Researcher: The target is ABC-three component system middle component 6, from Bacillales: MILPQKHITLSESLFGFGGYILELLSEPKSIDMLWEEFSYSMEKGEYPFGHSFDNLVLVIDYLYIIDAIKIDRGRIFIK

The starting antibody Fv, numbered sequentially along each chain: VH: EVKLVESGGGLVAPGGSLKLSCAASGFTFSKSSMSWVRQTPEKRLEWVAYISYDGSQIYYPDTVKGRFTISRDNAKNTLYLQMSSLKSEDTAIYYCIRIGSSNDYWGQGTTLTVSS VL: DVLMTQTPLSLPVSLGDQASISCRSSQTLLELSGIYVLEWYLQKPGQSPKLLIYRASNRASGVPDRFSGSGSGTDFTLKISRVEAEDLGVYYCFQIRRNNRTFGGGTKLEIK

In silico complex, binder last:
Amino acid sequence: MILPQKHITLSESLFGFGGYILELLSEPKSIDMLWEEFSYSMEKGEYPFGHSFDNLVLVIDYLYIIDAIKIDRGRIFIK
Amino acid sequence: EVKLVESGGGLVAPGGSLKLSCAASGFTFSKSSMSWVRQTPEKRLEWVAYISYDGSQIYYPDTVKGRFTISRDNAKNTLYLQMSSLKSEDTAIYYCIRIGSSNDYWGQGTTLTVSS
Amino acid sequence: DVLMTQTPLSLPVSLGDQASISCRSSQTLLELSGIYVLEWYLQKPGQSPKLLIYRASNRASGVPDRFSGSGSGTDFTLKISRVEAEDLGVYYCFQIRRNNRTFGGGTKLEIK
Repeated sequence: MILPQKHITLSESLFGFGGYILELLSEPKSIDMLWEEFSYSMEKGEYPFGHSFDNLVLVIDYLYIIDAIKIDRGRIFIK
Repeated sequence: EVKLVESGGGLVAPGGSLKLSCAASGFTFSKSSMSWVRQTPEKRLEWVAYISYDGSQIYYPDTVKGRFTISRDNAKNTLYLQMSSLKSEDTAIYYCIRIGSSNDYWGQGTTLTVSS
Repeated sequence: DVLMTQTPLSLPVSLGDQASISCRSSQTLLELSGIYVLEWYLQKPGQSPKLLIYRASNRASGVPDRFSGSGSGTDFTLKISRVEAEDLGVYYCFQIRRNNRTFGGGTKLEIK
């Protein structure tokens, strides 16, 4: 379970990151597309805290496990 | 629909102060990082301030650092720019911007004139 | 500071012509993630600027496919395949490297 620590912002937490990723999935996307979009969002300042690609993978795994997304032929869909 | 309405512009003497406001509607303001960009009379565009959606990160270019303060009130859906020690070079149209990766939005602008 | 140089400053065209606008940065706009942090904006007369192209080559929502962005490293180009009257205005490139965000000087697209 990924939980925010007492003194970190929502954007720093994997919980906040997962919520942001769900917003990006208004259309189905591959993980590579999500990574490019997130990376640009971070550089432009839309999302104020950076996360690694490994954190993206972790978040996708968590969202899949809790049945918030499905994956079909490499594309990720909101359920 | 997304709406950004800037206000508070006017004529100010050099060395003076002015606070700009930007009223936001049509989107979740508390989830949106915001910026101010100005356009000089020569039509040059210059970024002047950034604030993250939660206010935890704030950035300025050197040209305004120490003189301008960006802030936000998420309860009132309002972005602010407090400007002090104004110079003639600060004369511009000031635009409020909702930052987006593929779909940013700019307000109509409010005009600041710094003149004797 | 990243200096952004646009050419030409003014670009007179006839309707239906192809137009090409160049933007050059003083340092590479390629980030470690593999993306280019370059945008193109159009400011039509009497309006605020609007995003046309992000990540050097991606069209923003609602932007017609006659607009295309290309380039790499320090050299970027915006092309309009068939200029229409609604395309007239001033075009700006913009780089977004964190705290060092700068616009190009602008290119005015106008009728001959």

Modeller: All structures and binding outcomes here are computed; none has been measured.

Researcher: The first step is light-chain L38A/I96V. Leu38 grazes target Tyr40, and Ile96 packs against target Tyr40, Glu43 and Lys44. Tighter, looser or the same?

Modeller: Predicted tighter, so both edits stay. Val96 gives up target Glu43, whose backbone now hydrogen-bonds to light-chain Arg98, and light-chain Ser33 meets target Trp35. Smaller side chains may let the loops settle closer.

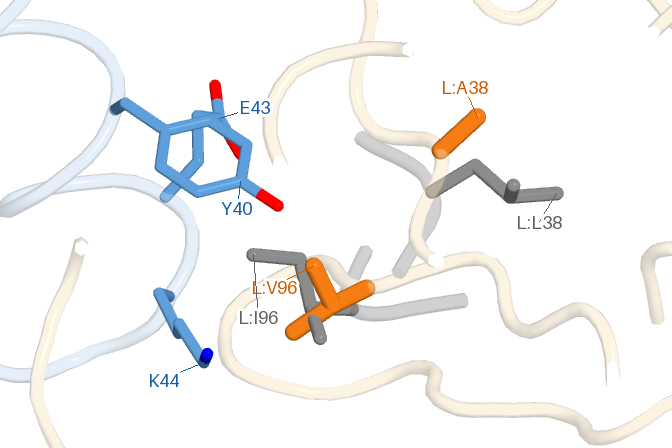
Light-chain I96V/L38A, old side chains gray and new orange, with target Tyr40, Glu43 and Lys44 in blue. These views use one predicted model apiece and draw its polar contacts as dashes; the description keeps to bonds found in a majority of the models.

Researcher: Does heavy-chain I99Y with light-chain V37L/E39Y destabilize the association? Ile99 touches target Lys44 and Glu46, Val37 touches target Tyr40 and Glu43, and Glu39 hydrogen-bonds to that tyrosine and salt-bridges that lysine.

Modeller: Yes, greatly: no reliable complex is predicted. Added bulk and the lost charge are both suspects.

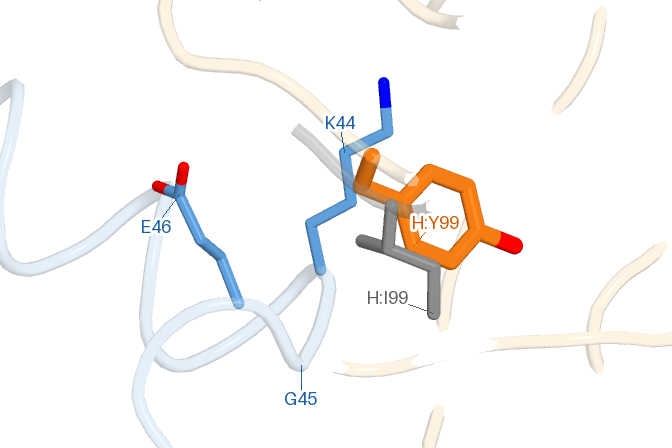
Heavy-chain I99Y, overlaid on the earlier pose, with target Lys44 and Glu46.

Researcher: What does light-chain E39D alone do to affinity, given Glu39's bonds to target Tyr40 and Lys44?

Modeller: It lowers predicted affinity. Asp39 keeps the charge but makes no lasting contact, probably because it is one carbon too short.

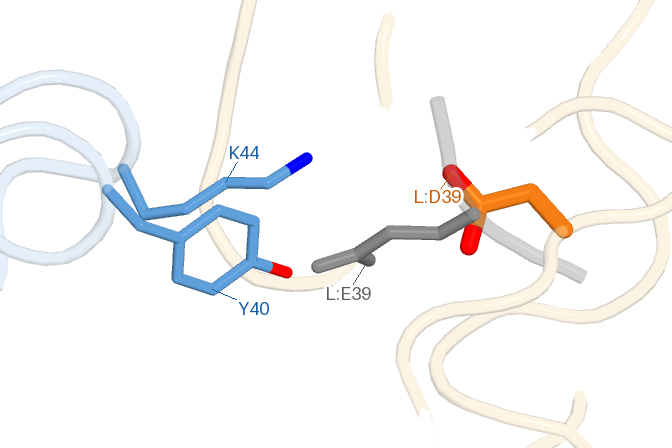
Light-chain E39D with target Tyr40 and Lys44.

Researcher: How does heavy-chain D104F with light-chain V37P alter the interaction? Asp104 salt-bridges target Lys44; Val37 rests against target Tyr40 and Glu43.

Modeller: The modelled interaction is severely diminished, with no convincing pose. Phenylalanine cannot supply the charge, and proline may distort the loop.

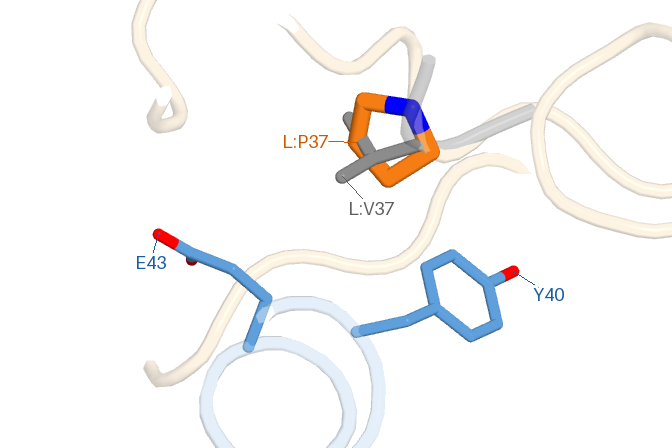
Light-chain V37P, overlaid on the earlier pose, with target Tyr40 and Glu43.

Researcher: Your verdict on light-chain R55S? Arg55 lies against target Tyr40.

Modeller: Predicted looser. Ser55 still touches that tyrosine and bonds to it through its backbone, but light-chain Val37 and Val96 lose it. The long arginine may help seat the ring.

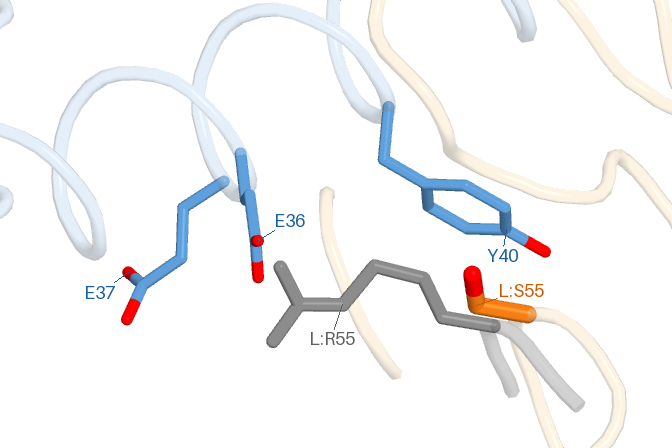
Light-chain R55S with target Glu36, Glu37 and Tyr40.

Researcher: Is the complex less stable with heavy-chain Y53F and light-chain E31Q/I35V? Tyr53 touches target Ser11 and Pro48, Glu31 sits by like-charged target Glu43, and Ile35 covers target Glu36, Ser39 and Tyr40.

Modeller: Much less, by prediction. These edits look conservative, yet no dependable pose remains to show which matters.

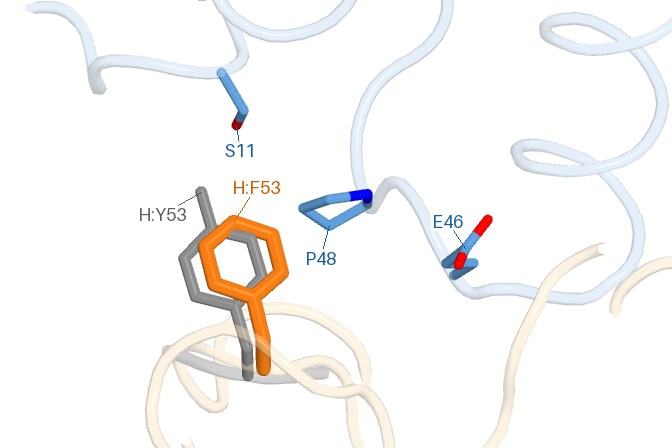
Heavy-chain Y53F, overlaid on the earlier pose, with target Ser11 and Pro48.

Researcher: What does light-chain R98L do to affinity? Arg98 touches target Met42 and bonds to the target backbone at Glu43 and Pro48.

Modeller: It raises predicted affinity and is carried forward. Leu98 keeps the backbone bond to target Glu43 and packs against target Pro48, while heavy-chain Tyr53 gains target Phe49. A nonpolar side chain seems to suit the proline ring.

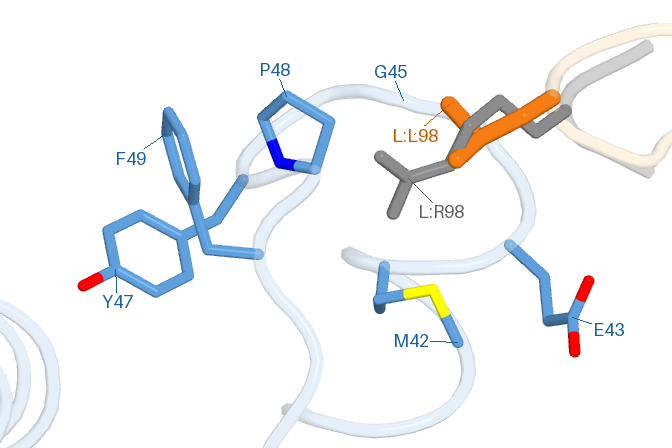
Light-chain R98L with target Met42, Glu43, Pro48 and Phe49.

Researcher: How does heavy-chain S33T with light-chain E31G/L98R change the interaction? Ser33 bonds to the target backbone at Gly45 and Glu46, Glu31 touches target Glu43, and Leu98 has the contacts just described.

Modeller: It is sharply diminished in the model. Thr33 loses the Gly45 bond, Gly31 hardly reaches the target, and Arg98 trades proline packing for hydrogen bonds. That reversal probably contributes, but the edits cannot be separated.

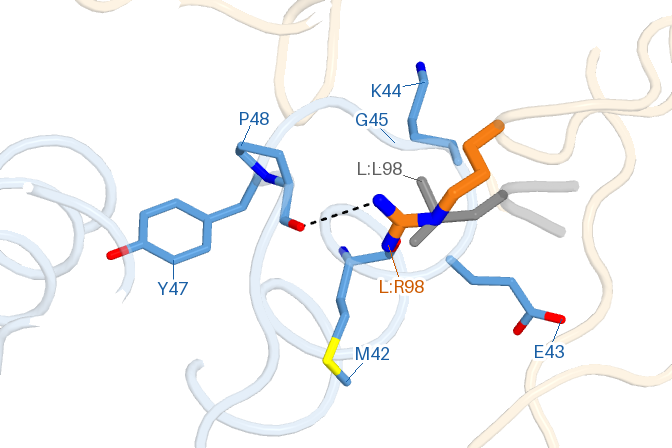
Light-chain L98R with target Met42, Glu43, Gly45 and Pro48.

Researcher: Tighter or looser with heavy-chain G100K/S101Y and light-chain L32S? Gly100's backbone bonds to target Lys44, Ser101 touches target Ser41 and bonds to target Glu46, and Leu32 has no stable contact.

Modeller: Predicted tighter; all three join the best design so far. Lys100 keeps the backbone bond and salt-bridges target Glu46. Tyr101 spreads over target Leu24, Glu37, Tyr40 and Ser41, hydrogen-bonding to Glu37. Ser32 stays uninvolved, so the heavy-chain pair likely accounts for the gain.

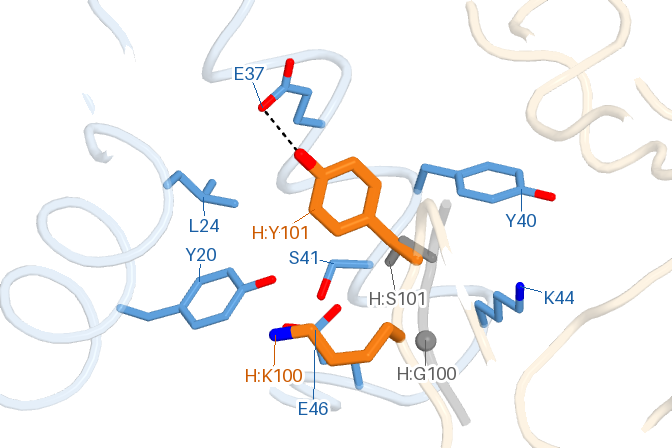
Heavy-chain S101Y/G100K with target Leu24, Glu37, Tyr40 and Glu46.

Researcher: Does heavy-chain Y53D/K100I/D104Y destabilize the association? Tyr53 packs against target Pro48 and Phe49; Lys100 and Asp104 pair with target Glu46 and Lys44, respectively.

Modeller: Yes, drastically, with no credible pose predicted. Removing two salt bridges and aromatic packing together is presumably too much.

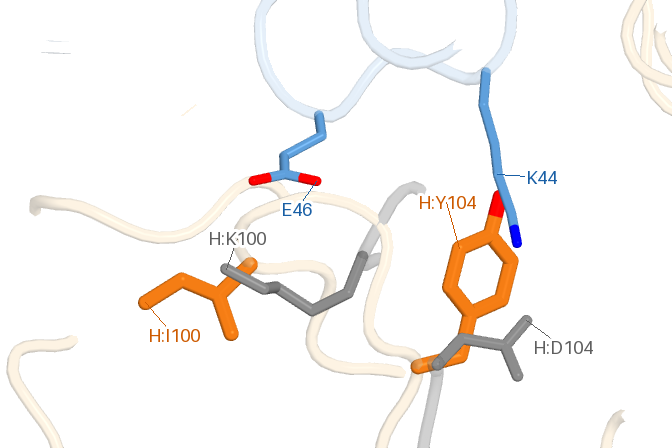
Heavy-chain D104Y/K100I, overlaid on the earlier pose, with target Lys44 and Glu46.

Researcher: What does light-chain V96A do to affinity? Val96 touches target Lys44.

Modeller: Predicted affinity falls steeply. Ala96 still touches the lysine, but light-chain Ser33 loses target Trp35 and light-chain Leu98 loses target Pro48. Alanine may be too small to support the surrounding loops.

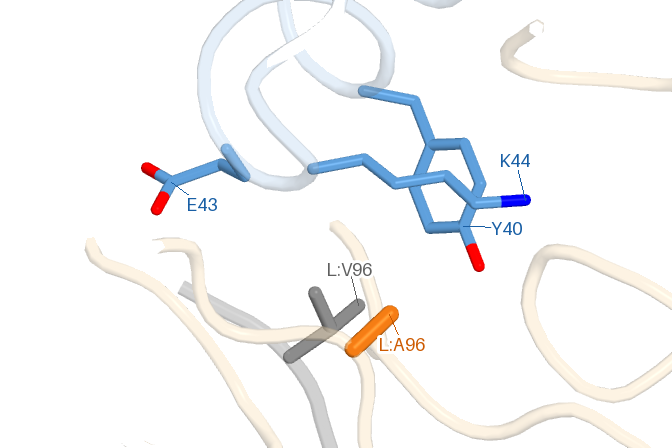
Light-chain V96A with target Tyr40, Glu43 and Lys44.

Researcher: How does heavy-chain S33F alter the interaction? Ser33 bonds to the target backbone at Gly45 and Glu46.

Modeller: The predicted interaction is greatly diminished. Phe33 packs against target Gly45, Glu46 and Pro48 but cannot make those bonds, and heavy-chain Asp104 loses its salt bridge. The ring probably wedges the partners apart.

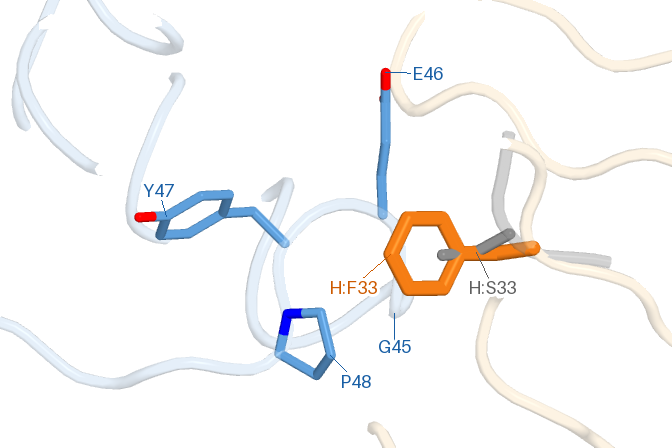
Heavy-chain S33F with target Gly45, Glu46 and Pro48.

Researcher: Your verdict on heavy-chain Y53F/D104Y with light-chain R101I? Tyr53 touches target Pro48 and Phe49, Asp104 salt-bridges target Lys44, and Arg101 bonds to that lysine's backbone.

Modeller: Predicted far looser, and the pose moves. Phe53 keeps only the proline, Tyr104 merely leans on the lysine, and Ile101 disengages. Losing two polar links to target Lys44 is a plausible cause.

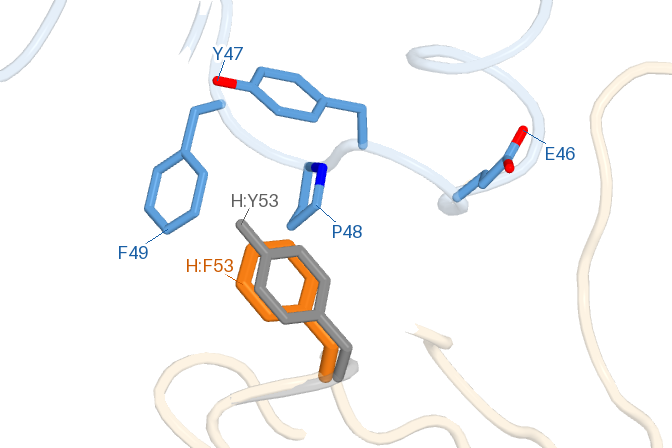
Heavy-chain Y53F with target Pro48 and Phe49.

Researcher: Is the complex less stable with light-chain S33R/I35P/E39Q? Ser33 holds target Trp35, Ile35 covers target Glu36, Ser39 and Tyr40, and Glu39 bonds to target Tyr40 and Lys44.

Modeller: Yes, much less in the model. Arg33 only brushes the tryptophan, Pro35 loses target Glu36, and Gln39 hydrogen-bonds to both partners without a salt bridge. Lost charge and altered loop shape may both contribute.

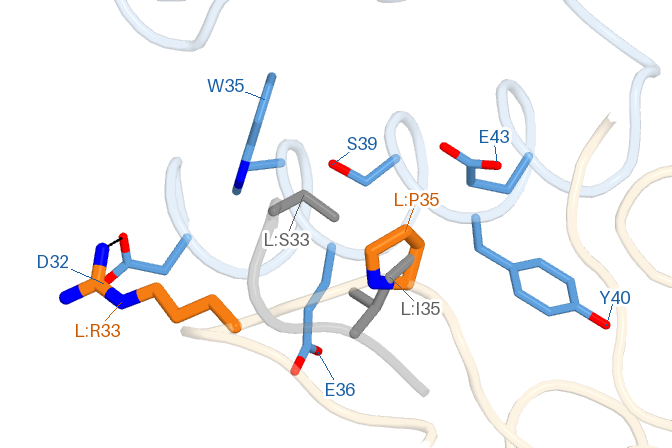
Light-chain I35P/S33R with target Trp35, Glu36, Ser39 and Tyr40.

Researcher: What does light-chain E31R do to affinity? Glu31 lies against target Glu43, negative beside negative.

Modeller: It lowers predicted affinity substantially. Arg31 salt-bridges target Glu36 instead, while light-chain Ser33 loses its bond to target Trp35 and light-chain Leu98 leaves target Pro48. The new pairing may pull the loop out of place.

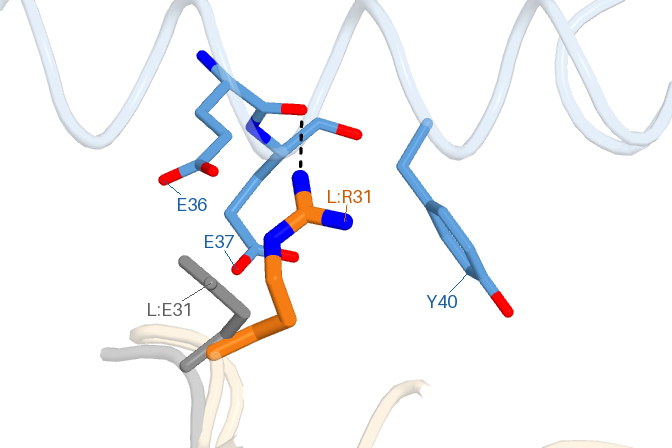
Light-chain E31R, with the old binder overlaid on the new pose, beside target Glu36, Glu37 and Tyr40.

Researcher: How does heavy-chain Y101S with light-chain V96I alter the interaction? Tyr101 covers target Leu24, Glu37, Tyr40 and Ser41; Val96 touches target Lys44.

Modeller: It is strongly diminished in the prediction. Ile96 regains target Tyr40 and Glu43, but of the tyrosine's four partners Ser101 keeps only Ser41. That lost coverage probably matters, though neither edit is isolated.

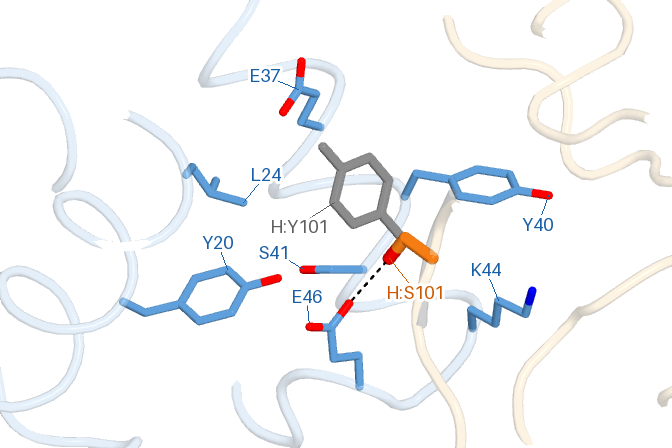
Heavy-chain Y101S with target Leu24, Glu37, Tyr40 and Ser41.

Researcher: Which design is best overall?

Modeller: The one with heavy-chain G100K/S101Y and light-chain L32S/L38A/I96V/R98L, predicted to bind far better than the start, with a confidently modelled interface: VH: EVKLVESGGGLVAPGGSLKLSCAASGFTFSKSSMSWVRQTPEKRLEWVAYISYDGSQIYYPDTVKGRFTISRDNAKNTLYLQMSSLKSEDTAIYYCIRIKYSNDYWGQGTTLTVSS VL: DVLMTQTPLSLPVSLGDQASISCRSSQTLLESSGIYVAEWYLQKPGQSPKLLIYRASNRASGVPDRFSGSGSGTDFTLKISRVEAEDLGVYYCFQVRLNNRTFGGGTKLEIK

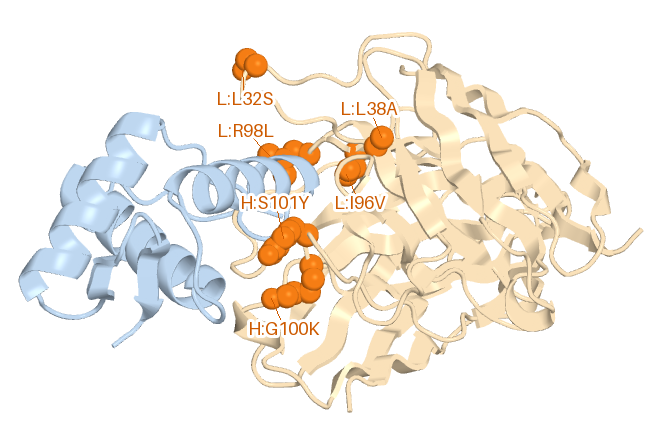
The final complex, target pale blue and binder pale orange, with side chains that differ from the start as orange spheres.

Researcher: What does this target want from a binder?

Modeller: The predictions favor surrounding target Lys44 with acids, light-chain Glu39 and heavy-chain Asp104, while light-chain Arg101 holds its backbone. Light-chain position 39 needs glutamate's reach.

On the target helix, they favor packing around Tyr40 from light-chain Ile35, Val37 and Arg55, plus a large polar aromatic at heavy-chain 101. On the following target loop, they favor a small hydrogen-bonding serine at heavy-chain 33, a positive charge at heavy-chain 100 facing Glu46, and ring or nonpolar packing on Pro48 from heavy-chain Tyr53 and light-chain Leu98. Valine fares best at light-chain 96.

They argue against bulk at heavy-chain 33, alanine at light-chain 96 and arginine at light-chain 31, despite its new salt bridge. Prolines at light-chain 35 or 37 and removal of the acids around target Lys44 also look risky, though that evidence comes from combined edits.